Q: The site on this target, a DUF2258 domain-containing protein from Thermoproteota, is a largely helical surface with small hydrophobic patches among many charged side chains. How can a 77-residue minibinder cover the patches while accommodating the charges?

The target sequence: MPTLNTGLIIAGAYADKARRVLMAQVKGQVDTQEAIRAVGELNKMLFEVLVNEIKADKGDVVRIVIDYDIKDGQIKWNFDTLRLEFFKRVPDEEVNKKVRDALARALGS

The starting binder: GLETYTFTLPDERDNSDIVITVVLDEDGDIVRVKARRRRRPGKKPRDSPAVWARRILEFLRWNYPKVPDENIEVEAN

Modelled complex:
């Protein structure tokens, strides 16, 4: 059973990455119309998960993994296998406060 | 050249379908997208045209993040 795996990506790019990965993987096995339809289907589900449920910010990081089959030139998603690794970005203000504090100590205040 | 593809996704919340047309450039990047609402026979759309358009525009912006706003089109009824 083939698997779509985006690797770790910026959440705002999830749909474009899923499309590029799927189209490369299924080249020559389905026509382009079917690949575009199938990734549209997946990306609508991912929108519900990432945007509506998780409420991801576009700068967060995600990995998306899902299995699928190709039957009679058609892509069949196995949504029961959908898994995400999700990483929430620490706010820049919080991070950079620590940077300023560390620099103050190192530079002798 | 440019390639154009049209496909349909269900909008179960609205009792309608989303008919999506995308235009790909020669590198396979999507450069234009249009979505229109298609009523299902015997069903009544739940959302007003304005509410539907807002929901679908948000979806399209996430789904096609490299397409500039002037190349995104949403058509409700």
């Amino acid at each position: 059973m083939p698997t779509l795996n985006t690797g770790l990506i910026i959440a705002g790019a999830y749909a474009d990455k899923a499309r590029r990965v799927l189209m490369a993987q299924v080249k020559g096995q389905v026509d382009t119309q079917e690949a575009i339809r199938a990734v549209g289907e997946l990306n609508k589900m991912l929108f519900e998960v990432l945007v509506n449920e998780i409420k991801a910010d576009k700068g967060d990081v995600v990995r998306i993994v899902i299995d699928y089959d190709i039957k009679d030139g058609q892509i069949k998603w196995n949504f029961d296998t959908l898994r995400l690794e999700f990483f929430k970005r620490v706010p820049d203000e919080e991070v950079n406060k620590k940077v300023r504090d560390a620099l103050a100590r190192a530079l002798g205040s | 050249g440019l390639e154009t593809y049209t496909f349909t996704l269900p909008d179960e919340r609205d009792n309608s379908d989303i008919v999506i047309t995308v235009v790909l450039d020669e590198d396979g990047d999507i450069v234009r997208v249009k979505a229109r609402r298609r009523r299902r026979p015997g069903k009544k759309p739940r959302d007003s045209p304005a509410v539907w358009a807002r929901r679908i525009l948000e979806f399209l912006r996430w789904n096609y993040p490299k397409v500039p706003d002037e190349n995104i089109e949403v058509e409700a009824n």

A: The starting design lays its first strand along target residues T32 to K44, and its helix against target F47 and Y14. All structures and binding outcomes here are computed predictions, not measurements. Each variant is compared with the baseline, the best design so far.

Q: Binder L9 rests on target G40, E41 and K44, while binder N63 touches target A15 and hydrogen-bonds to N43. Would L9->R with N63->D change predicted binding?

A: Yes, it is predicted to be far weaker. No reliable bound pose emerges. Both mutations put charge at close contacts, which may be costly, but their effects cannot be separated.

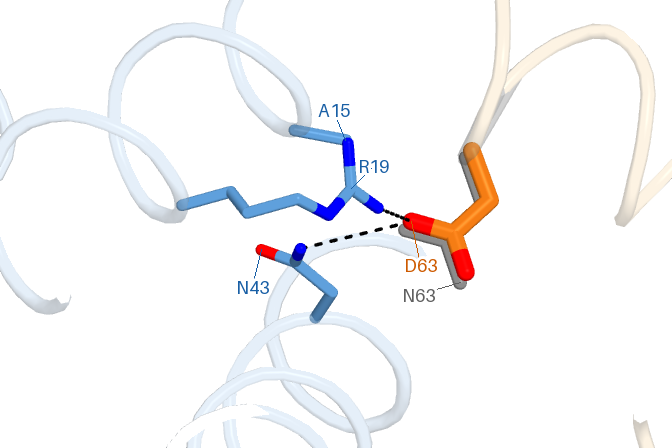
Binder N63->D near target A15, R19 and N43, with the old side chain gray, the new one orange and target residues blue. The close-ups each come from a single predicted structure, whose polar contacts are dashed; the text goes by what most predictions agree on, which may be fewer bonds.

Q: Is L9->K, in that same leucine contact, likely to make the binder stickier alongside E58->D, where the glutamate lies against target F47?

A: No, likely far less sticky. Again the model cannot place the binder confidently. Lysine could be repelled by target K44, although the shorter acid at 58 may contribute.

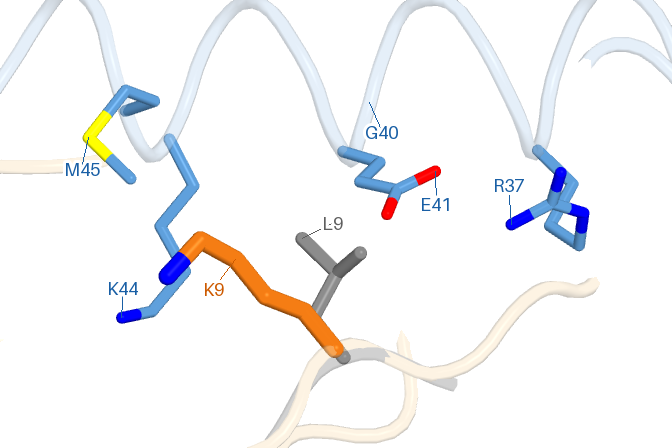
Binder L9->K, laid onto the earlier design's pose, near target G40, E41 and K44.

Q: Binder Y5 covers target T32, Q33 and I36. Does Y5->A, with L9->M at the leucine contact, bind less or more avidly in the model?

A: Less avidly. Alanine loses target T32 and methionine loses target E41. Binder P65 and K66 gain packing against target D16, apparently too little to offset the reduced strand coverage.

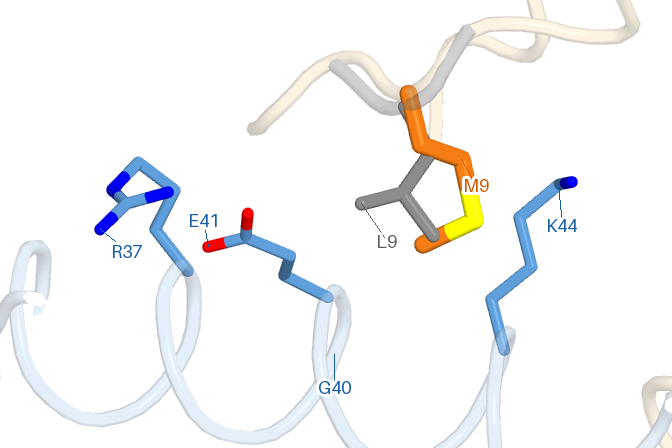
Binder L9->M beside target R37, G40, E41 and K44.

Q: Binder W62 spans target G12, Y14, F47, V51 and K58. Is W62->V, with Y5->K at the tyrosine contact, a predicted upgrade or downgrade?

A: A downgrade. Lysine keeps the tyrosine's partners, but valine reaches only target Y14 and F47, and binder F7 slips off target G40. Valine probably cannot fill the space of an indole ring, though the lysine may also cost something.

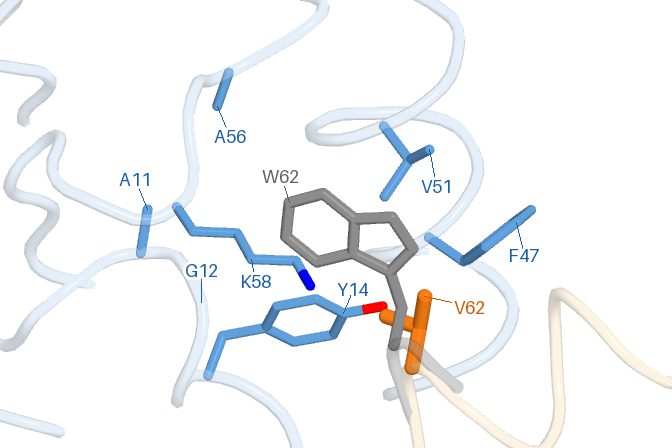
Binder W62->V among target G12, Y14, F47, V51 and K58.

Q: Binder F7 lies over target I36, R37 and G40; binder Y64, in a loop, has no stable target contact. Which direction does predicted binding move with F7->Y and Y64->F?

A: Sharply upward, and both mutations enter the baseline. Y7 keeps the same partners and F64 still makes no stable contact, so the contacts do not explain the gain. A hydroxyl might suit the polar surroundings of target R37, but neither mutation can claim sole credit.

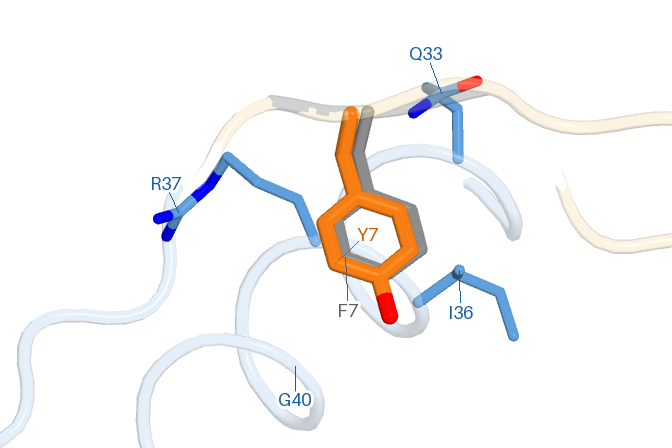
Binder F7->Y beside target Q33, I36, R37 and G40.

Q: Binder T6 makes a backbone hydrogen bond to target Q33. Would T6->V, with Y7->A removing the neighboring ring, alter modelled binding?

A: Yes, it becomes much weaker. The backbone bond survives, but alanine only grazes target Q33, I36 and R37, and binder N63 loses packing on target N43. Glycine has no side chain, so target G40 probably leaves room that a ring fills and a methyl cannot.

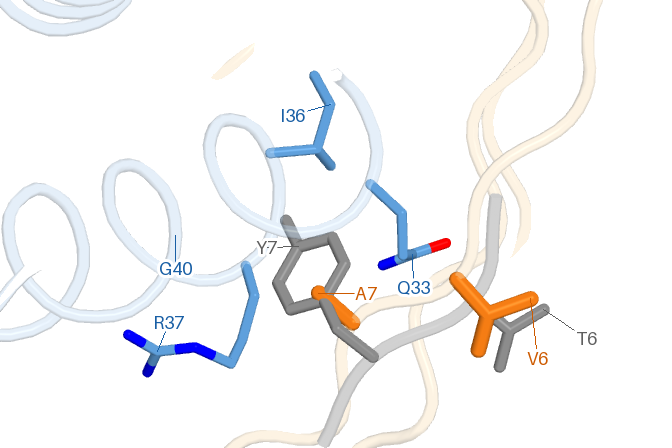
Binder Y7->A and T6->V beside target Q33, I36, R37 and G40.

Q: In this baseline, binder D29 forms a salt bridge with target R20, and binder R61 just brushes target K58. Are D29->S and R61->W likely to make it stickier?

A: No, likely less sticky. Serine hardly reaches target R19 and R20, and tryptophan gains no real grip on target K58. The lost charge pair is a plausible cause.

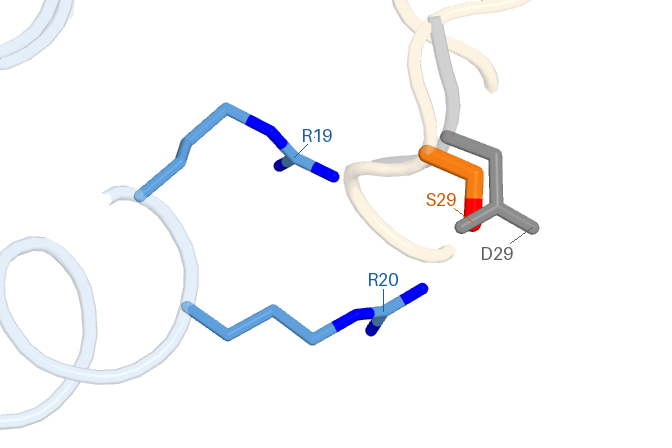
Binder D29->S near target R19 and R20.

Q: D29->K reverses that salt-bridging charge, and V22->A shortens a strand residue that lightly touches target I36. Is this variant expected to bind less or more avidly?

A: Less avidly. Neither new residue holds a target contact, and binder G28 loses its backbone hydrogen bond to target R19. A positive charge probably suits this pair of arginines poorly.

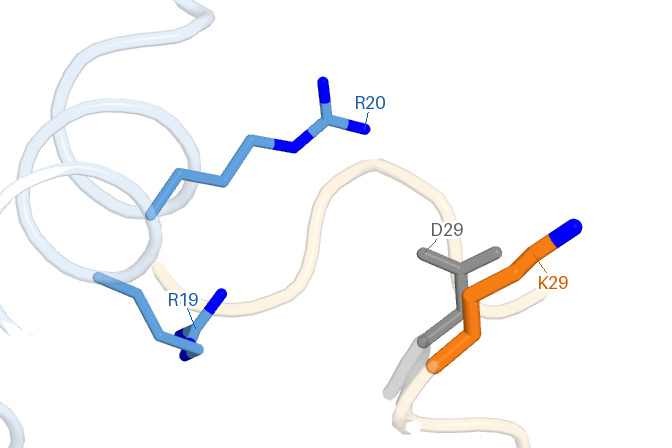
Binder D29->K near target R19 and R20.

Q: Y7->R replaces the ring over target I36, R37 and G40, and G28->E replaces the glycine bonded to target R19. Is that a predicted upgrade or downgrade?

A: A large downgrade, with no trustworthy pose. Arginine would face the like charge of target R37, and the loop may need glycine's backbone freedom. Either could be responsible.

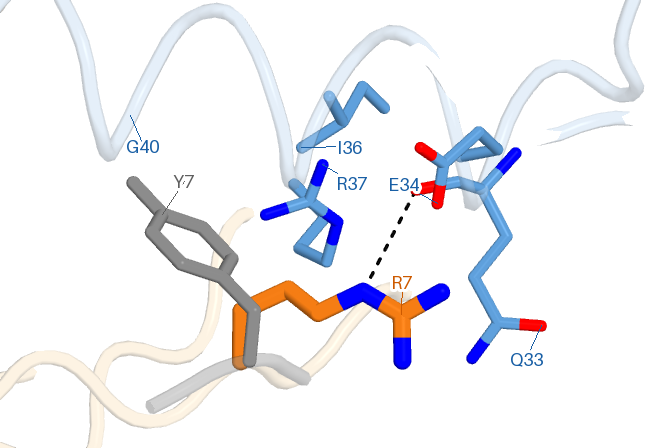
Binder Y7->R near target Q33, I36, R37 and G40.

Q: Binder F59 sits against target K44 and F47, while binder S48 has no lasting target contact. Which way does computed binding move with S48->T and F59->M?

A: Upward, and both join the baseline. T48 still holds no contact, and M59 keeps both partners. Binder N63 gains packing on target Y14 and a hydrogen bond to the backbone of target N43. Flexible methionine may let the helix settle better, though an indirect effect of threonine remains possible.

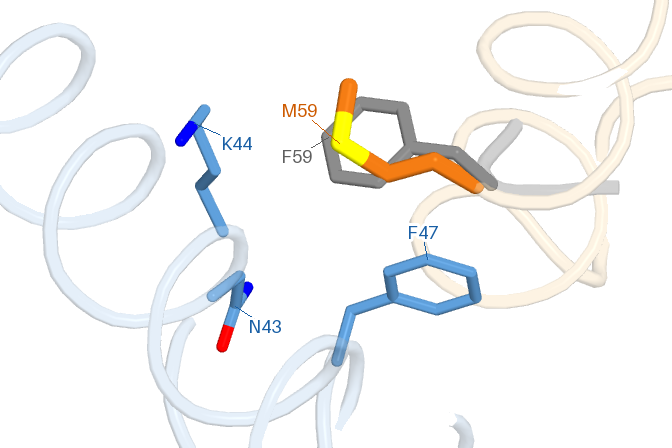
Binder F59->M beside target N43, K44 and F47.

Q: Binder Y7 and L9 together cover target I36, R37, G40, E41 and K44. Would Y7->L with L9->S bind differently in the model?

A: Yes, far more weakly. Leucine only skims the ring's partners, serine keeps just target K44, and binder M59 loses that lysine. Both side chains seem too small to cover this stretch.

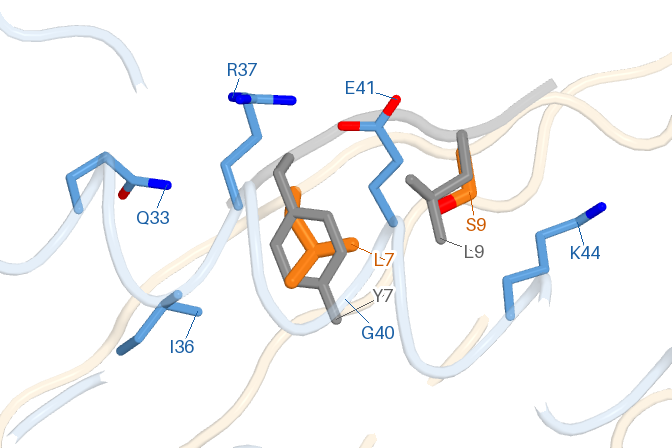
Binder Y7->L and L9->S along target I36, R37, G40, E41 and K44.

Q: Is L9->H at that leucine contact, with E58->D against target F47, likely to be stickier?

A: No, likely less sticky. Histidine keeps the leucine's partners and adds a hydrogen bond to the backbone of target G40; aspartate still touches target F47. The contacts do not account for the drop, though burying a polar ring may cost more than the bond repays.

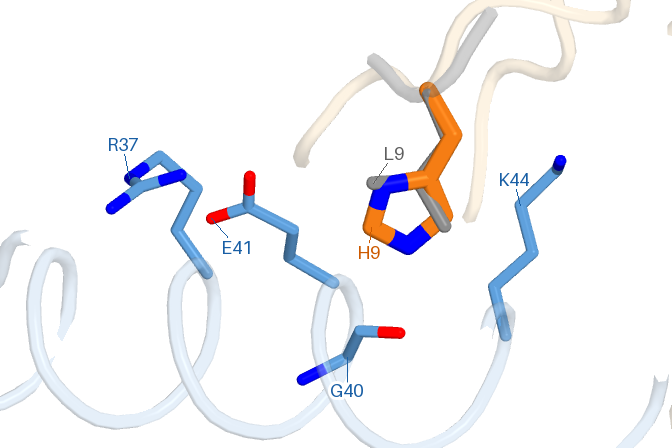
Binder L9->H beside target R37, G40, E41 and K44.

Q: Binder V22 grazes target I36, and binder I30 leans on target R19. With V22->T and I30->T, is predicted binding less or more avid?

A: About equally avid, so the baseline stays. T22 still grazes target I36, while binder T30 and G28 let go of target R19. Binder N63 and F64 pick up that arginine, and binder P65 meets target D16, perhaps compensating.

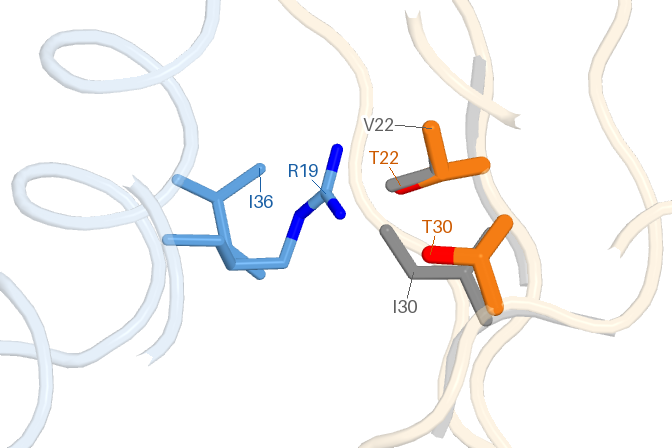
Binder V22->T and I30->T with target R19 and I36.

Q: Y7->F removes the hydroxyl from the ring over target I36, R37 and G40, and P65->Q replaces a proline in faint contact with target G12. Is the prediction an upgrade or a downgrade?

A: A downgrade. Phenylalanine keeps the same partners, and glutamine gains a hydrogen bond to the backbone of target G12. This fits a preference for tyrosine, but losing proline's rigidity could also explain it.

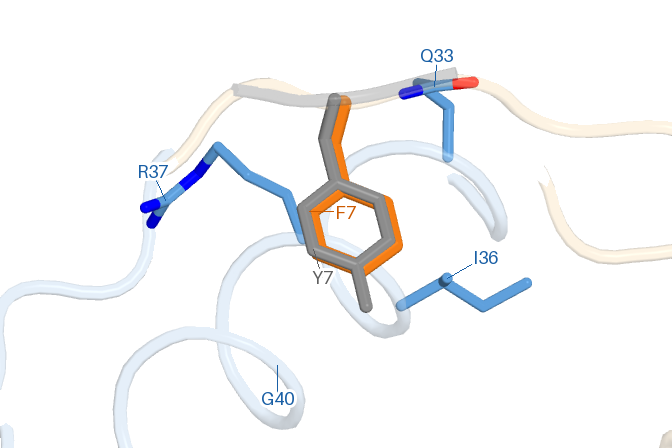
Binder Y7->F beside target Q33, I36, R37 and G40.

Q: Binder Y5 still covers target T32, Q33 and I36, and binder K66 pairs with target D16 while sitting near the like-charged target R20. Where does predicted binding go with Y5->N and K66->M?

A: Steeply downward. Asparagine retains only target I36, methionine touches target D16 without a salt bridge, and binder G28 loses its bond to target R19. These losses probably outweigh any relief from repulsion.

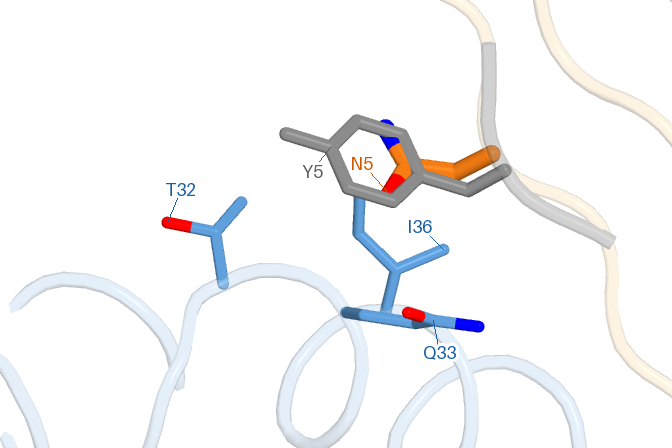
Binder Y5->N near target T32, Q33 and I36.

Q: Would Y5->F at that tyrosine contact, with L9->A over target G40, E41 and K44, change expected binding?

A: Yes, it is expected to weaken. Phenylalanine keeps the tyrosine's partners, whereas alanine reaches only target K44. The shrunken side chain is the likelier cause, though the missing hydroxyl may matter.

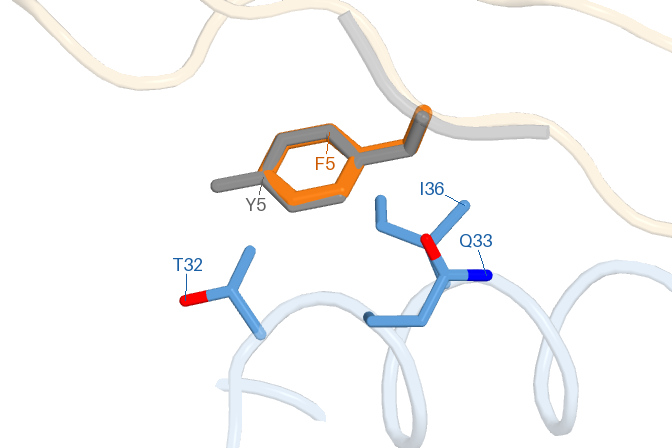
Binder Y5->F beside target T32, Q33 and I36.

Q: Which design comes out best overall?

A: The one carrying F7->Y, S48->T, F59->M and Y64->F. It has a confidently modelled interface and is predicted to bind far better than the start.

Its sequence: GLETYTYTLPDERDNSDIVITVVLDEDGDIVRVKARRRRRPGKKPRDTPAVWARRILEMLRWNFPKVPDENIEVEAN

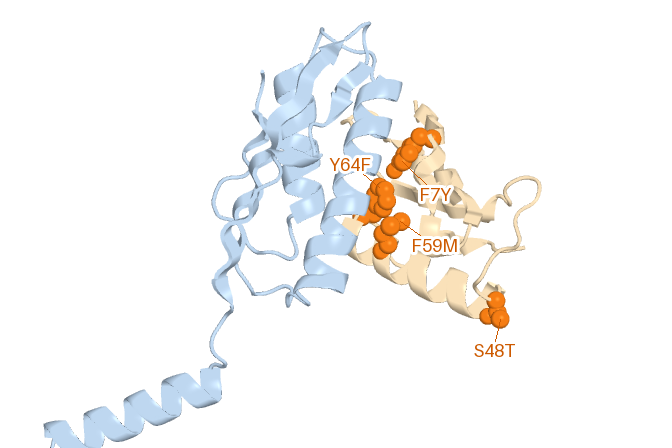
The final complex, with the target pale blue, the binder pale orange and side chains that differ from the start as orange spheres.

Q: What does this target want from a binder?

A: The predictions favor broad coverage of the target helix from T32 to K44, with tyrosines at binder positions 5 and 7 and leucine at 9. On the binder's helix, they favor a large aromatic at 62 against target Y14, F47 and V51, methionine at 59, and asparagine at 63 for hydrogen bonding. In the binder's loops, they favor glycine at 28, an acid at 29 facing target R19 and R20, and lysine at 66 facing target D16.

They disfavor shrinking the main packing residues, putting positive charge at binder positions 7, 9 or 29, and giving up the salt bridges. An added hydrogen bond does not guarantee better predicted binding. Because the mutations come in pairs, each single-position preference remains an inference.